Researcher: The target is a type-2 ice-structuring protein-like sequence from the oyster Saccostrea cucullata. Its site spans a helix, nearby loops and a strand near the C-terminus, and the binder is a nanobody.

Target: IIFSVTELSSWKVFGKSQYLHIKKEIKWLDAQIECQNLGAKLAEIETLEENIFLKNITRKSNNGNTIIGGTDAFSQNRWRWSTTFKPITFSDWAPNKPDASGGDECLCLTADYDMAWDDWDCDSNQASFMCERIIV

Starting nanobody: QVQLQESGGGLVQPGGSLRLSCAASGDIFSTHNMGWYRQSPGKQRELVATISPDGIPLHVYSVKGRFTISRENAKNAWYLQMNSLKPEDTGVYYCHAFKLGIPSSWGQGTQVTVSS

Modeller: Every structure and outcome here is computed rather than measured, with effects on binding judged from predicted complexes. Numbering is sequential along each chain, not an antibody scheme. The nanobody's framework and CDR3 meet the target helix from Leu29 to Asn37, CDR3 reaches on to target Lys41 and Ile134, and CDR2 covers target Phe74 and Phe85. Each round mutates the template, the best design so far.

Researcher: What does serine 104 to arginine do in CDR3?

Modeller: The serine hydrogen-bonds to target Asn37 and, backbone to backbone, to Gln36. The mutant ranks worse. It has no reliable pose, so I can only suggest that arginine is too long to sit against the helix.

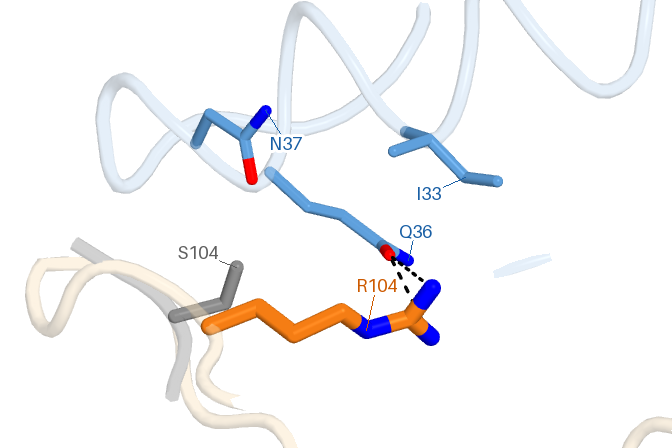
Serine 104 (gray) to arginine (orange), with target Ile33, Gln36 and Asn37 in blue. Throughout, dashed lines are the polar contacts of just the one model drawn; the description keeps to bonds found in a majority of the models.

Researcher: And leucine 58 to alanine with phenylalanine 98 to methionine?

Modeller: Leu58 in CDR2 rests on target Phe74 and Phe85, and Phe98 in CDR3 on target Gln36, Gly39 and Ala40. The pair ranks worse, with an uncertain pose. Lost hydrophobic packing is plausible, but neither mutation can be singled out.

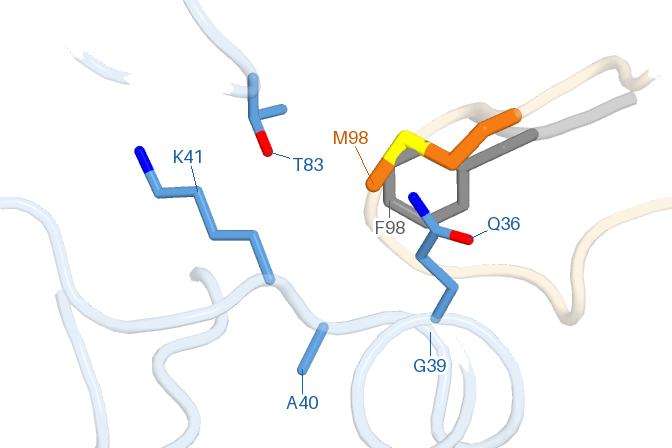
Phenylalanine 98 to methionine, near target Gln36, Gly39 and Ala40.

Researcher: Leucine 100 to tyrosine?

Modeller: This CDR3 leucine lies against target Ala40, Lys41 and Ile134. Tyrosine ranks about the same, so the template stays. It adds contacts with target Glu132 and Arg133 and a hydrogen bond to the Ile134 backbone, without evident benefit.

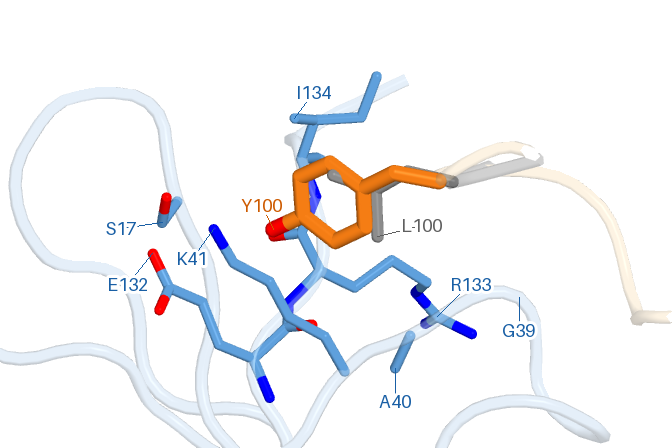
Leucine 100 to tyrosine, near target Lys41, Glu132, Arg133 and Ile134.

Researcher: What about leucine 100 to phenylalanine?

Modeller: Replacing the same leucine on that patch, it ranks worse and cannot be placed confidently. Perhaps a ring is tolerated here only with a polar tip like tyrosine's.

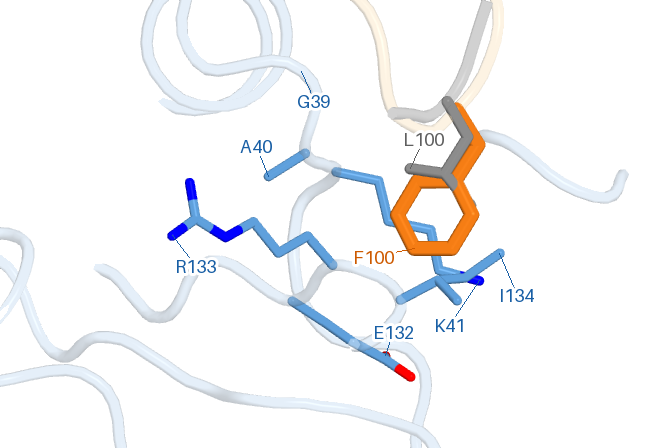
Leucine 100 to phenylalanine, near target Ala40, Lys41 and Ile134.

Researcher: Leucine 58 to phenylalanine?

Modeller: The leucine spans target Phe74 and Phe85. The ranking hardly moves, and leucine stays. The ring packs against Phe74 alone, so its extra bulk seems to buy nothing.

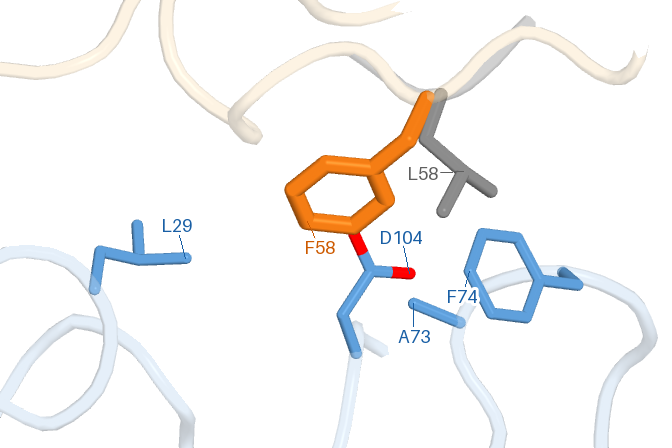
Leucine 58 to phenylalanine near target Ala73 and Phe74, with the old binder laid onto the new pose.

Researcher: Threonine 50 to glutamine, in CDR2?

Modeller: The threonine only grazes target Phe85. Glutamine ranks better and enters the template. It merely brushes target Phe74, but binder Asn33 gains a hydrogen bond to the target Thr83 backbone, and binder Gln44 one to target Lys27. The benefit may be indirect.

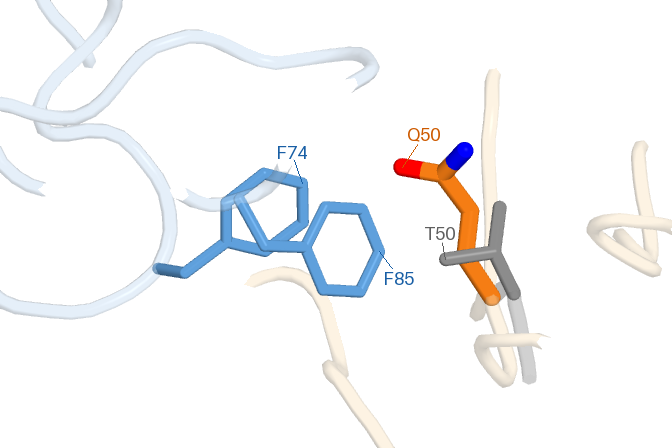
Threonine 50 to glutamine, near target Phe74 and Phe85.

Researcher: Asparagine 33 to aspartate together with serine 104 to threonine?

Modeller: Asn33 in CDR1 makes that new bond to target Thr83, while Ser104 holds target Gln36 and Asn37. This round ranks far worse and gives no trustworthy pose. Either the added charge or the branched side chain could be responsible.

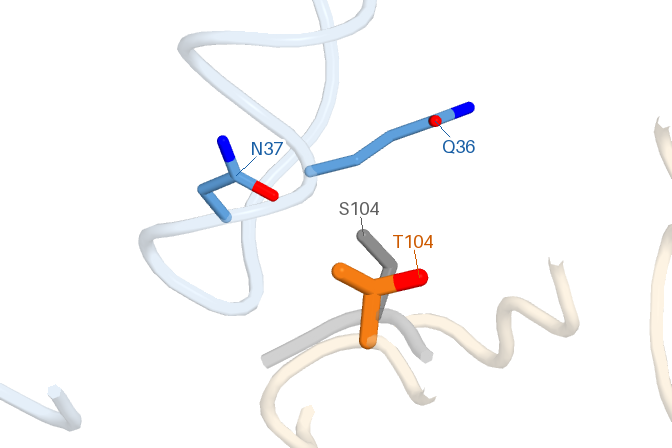
Serine 104 to threonine, near target Gln36 and Asn37.

Researcher: Serine 52 to asparagine?

Modeller: This CDR2 serine sits against target Phe85. The mutation ranks better and is carried forward. Asparagine lies on the same ring, so the contacts don't explain the gain.

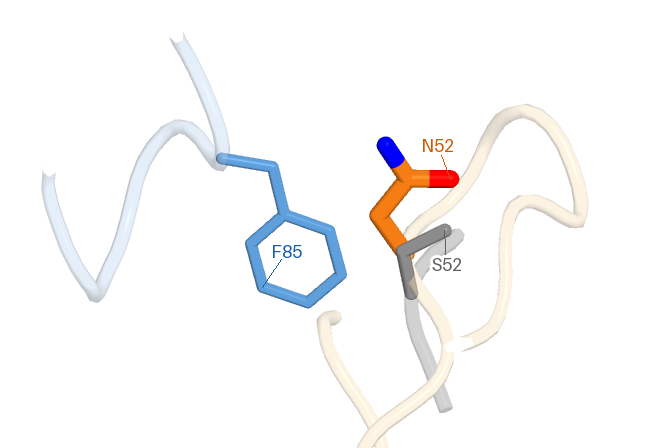
Serine 52 to asparagine, beside target Phe85.

Researcher: Glycine 101 to asparagine?

Modeller: This CDR3 glycine shares a backbone hydrogen bond with target Gly39. The result is roughly a tie, and glycine stays. Asparagine keeps that bond, touches target Ile134 and Val136 and bonds to the Ile134 backbone. Binder Lys64, however, loses its bond to the target Phe74 backbone, which may cancel the gain.

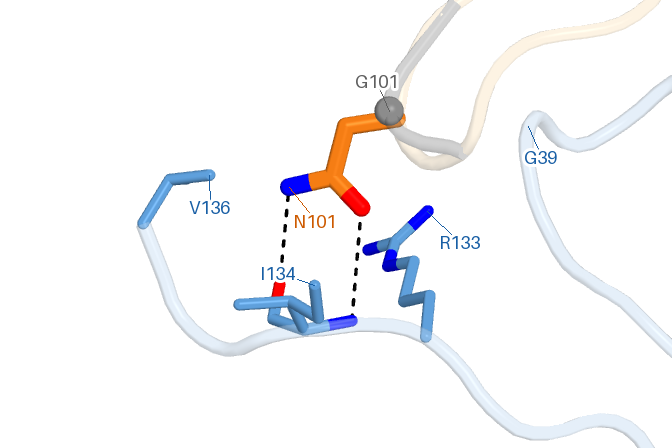
Glycine 101 to asparagine, near target Gly39, Ile134 and Val136.

Researcher: Proline 57 to alanine with leucine 100 to glutamate?

Modeller: Pro57 in CDR2 has no consistent target contact, and Leu100 still covers target Ala40, Lys41 and Ile134. The pair ranks better, and both join the template. Glu100 forms a salt bridge with target Lys41, contacts Arg133 and Ile134, and bonds to the Ile134 backbone. Ala57 stays clear, while binder Ile56 now rests on target Phe85. Charge pairing is a likely contributor, though removing the proline may also help CDR2 settle.

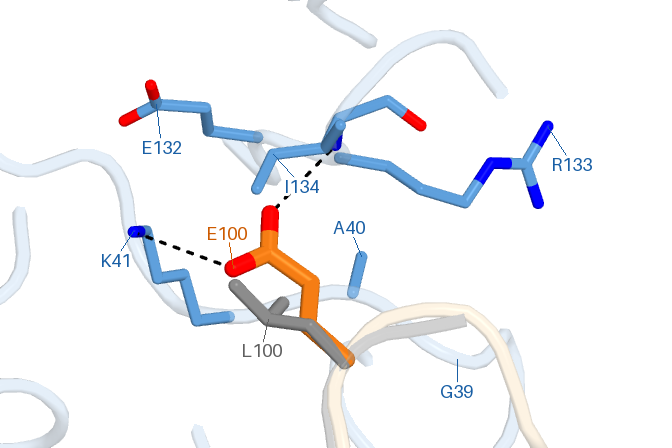
Leucine 100 to glutamate, near target Lys41, Arg133 and Ile134.

Researcher: Isoleucine 102 to valine?

Modeller: This CDR3 residue skims target Gln36 and Gly39. Valine ranks about level and isn't kept. It skims the same pair, suggesting that the lost carbon matters little.

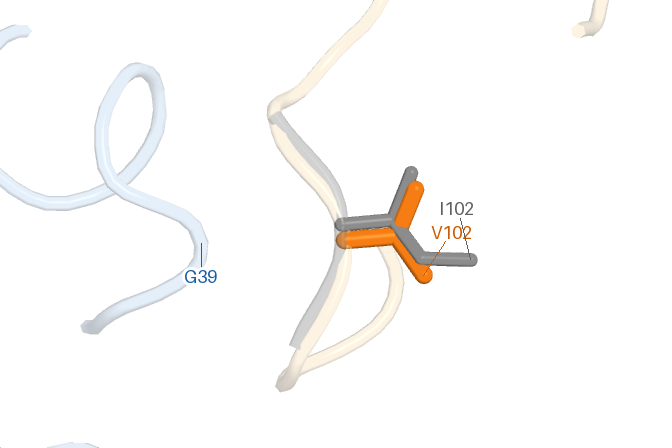
Isoleucine 102 to valine, beside target Gly39.

Researcher: What about combining isoleucine 56 to threonine, leucine 58 to alanine, lysine 99 to glycine and isoleucine 102 to valine?

Modeller: In CDR2, Ile56 contacts target Phe85, and Leu58 target Phe74, Arg80 and Phe85. In CDR3, Lys99 has no steady partner and Ile102 only its glancing contacts. The combination ranks better and becomes the template. Ala58 still meets both target rings, while the other three touch only lightly. Binder Gln44 gains hydrogen bonds to target Asp123, Gln50 takes over from Asn33 in bonding to the target Thr83 backbone, and Phe98 leaves target Gly39 and Ala40. Smaller side chains may let the nanobody reseat, but no single mutation earns the credit.

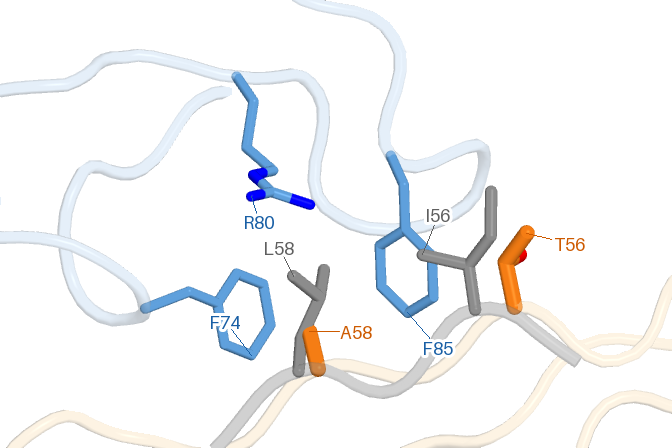
Leucine 58 to alanine and isoleucine 56 to threonine, near target Phe74, Arg80 and Phe85.

Researcher: Glycine 99 to serine?

Modeller: The glycine just reaches target Gly39 and Ala40. Serine ranks worse. It grazes only Gly39, and contacts are actually gained elsewhere, including a bond from binder Trp106 to target Asn37. They don't explain the drop; possibly the loop now prefers glycine's flexibility.

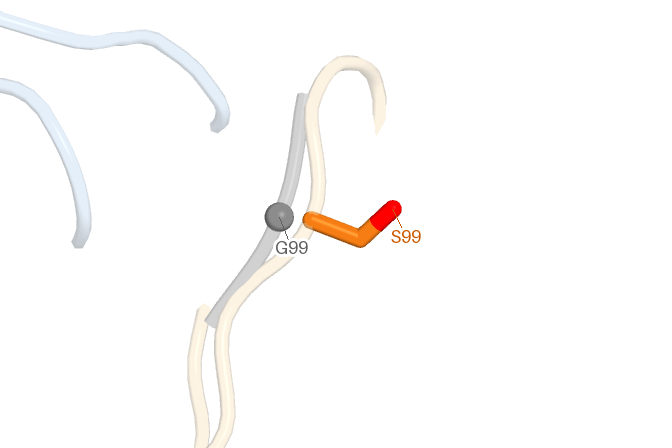
Glycine 99 to serine, with no target residue close enough to draw.

Researcher: Phenylalanine 98 to leucine?

Modeller: The ring now leans on target Gln36. Leucine ranks far worse, leaving no dependable pose. A flat aromatic face probably matters here, which would also fit the earlier round containing methionine.

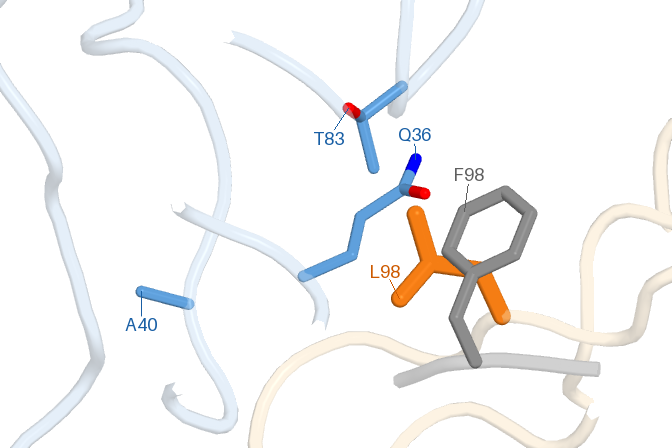
Phenylalanine 98 to leucine, near target Gln36, Ala40 and Thr83.

Researcher: Glutamine 50 to methionine with threonine 56 to asparagine?

Modeller: Gln50 bonds to the target Thr83 backbone and lies on Phe85, which binder Thr56 brushes. Together the mutations rank far worse. Both new residues pack against target Phe85, but methionine only touches Thr83, binder Asn52 loses a bond it has acquired to that backbone, and Gln44 loses its bonds to target Asp123. New bonds to the target helix apparently cannot compensate.

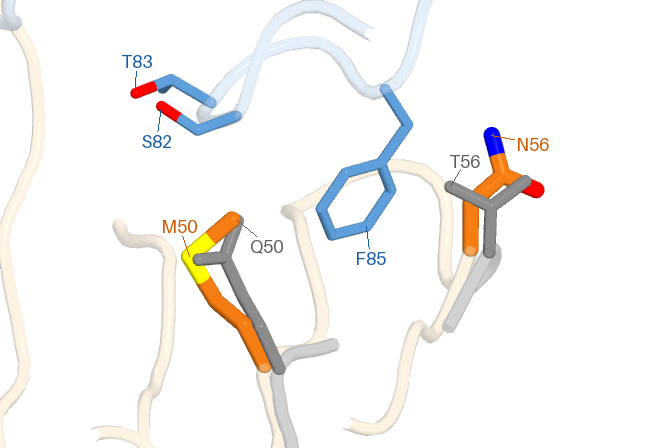
Glutamine 50 to methionine and threonine 56 to asparagine, near target Ser82, Thr83 and Phe85.

Researcher: Asparagine 33 to aspartate by itself?

Modeller: Asn33 now makes only faint contact with target Thr83. Aspartate ranks far worse. Its contact is equally faint, but binder Gln50 switches its bond from the target Thr83 backbone to that of Ser82. A negative charge near backbone carbonyls may be unfavorable, and could account for the earlier pairing with Thr104.

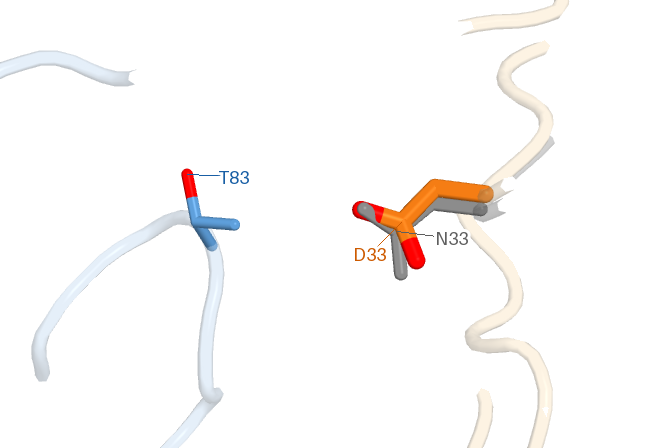
Asparagine 33 to aspartate, beside target Thr83.

Researcher: And asparagine 52 to histidine, glycine 101 to alanine, valine 102 to isoleucine and serine 104 to asparagine?

Modeller: Asn52 bonds to the target Thr83 backbone and rests on Phe85. Gly101 bonds to target Gly39, which Val102 grazes, and Ser104 to target Asn37. This set ranks far worse. His52 keeps the packing and Asn104 the bond, but Ile102 loses contact, and the bonds from positions 52 and 101 vanish. So do those from binder Gln44 to target Asp123 and Gln50 to target Thr83, though Asn33 regains its own. Added bulk may disturb this network, but the blame can't be divided.

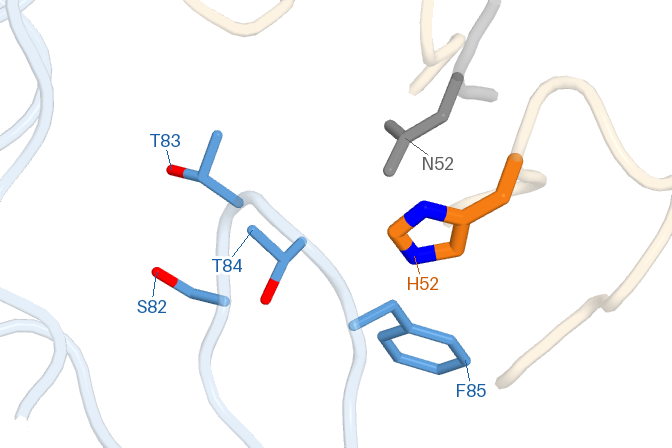
Asparagine 52 to histidine, near target Thr83, Thr84 and Phe85.

Researcher: Which design comes out best?

Modeller: The template carrying Gln50, Asn52, Thr56, Ala57, Ala58, Gly99, Glu100 and Val102. It ranks far better than the start, with a confidently predicted interface.

Its sequence: QVQLQESGGGLVQPGGSLRLSCAASGDIFSTHNMGWYRQSPGKQRELVAQINPDGTAAHVYSVKGRFTISRENAKNAWYLQMNSLKPEDTGVYYCHAFGEGVPSSWGQGTQVTVSS

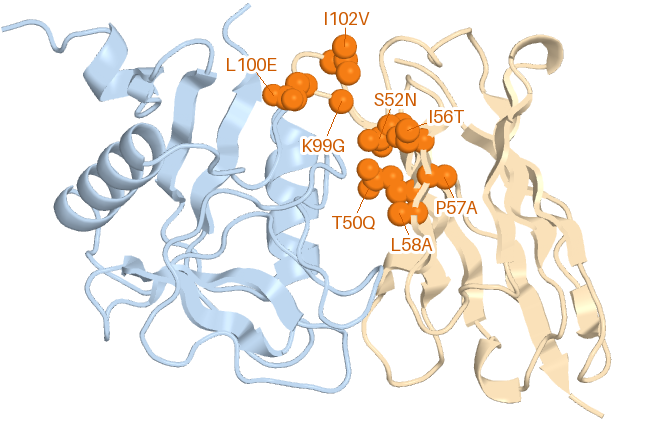
The final complex, with the target pale blue, the binder pale orange and side chains that differ from the start as orange spheres.

Researcher: So what does this target want from a binder?

Modeller: The predictions favor amides at binder positions 50 and 52, bonding to the target Thr83 backbone while lying on Phe85. In CDR3 they favor phenylalanine at 98 against target Gln36, glutamate at 100 beside target Lys41, glycine at 99, a backbone bond from 101 to target Gly39, and serine at 104 by target Asn37. Alanine suffices at 58. The framework contributes too, with Gln44 bonding to target Lys27 and Asp123, and Tyr37, Leu47 and Trp106 covering target Leu29, Phe74 and Ile33 respectively.

They disfavor aspartate at binder position 33, leucine at 98, serine at 99, phenylalanine at 100 and arginine at 104, along with combinations that give up the hydrogen bonds from positions 50 and 52 to target Thr83 and from 44 to target Asp123.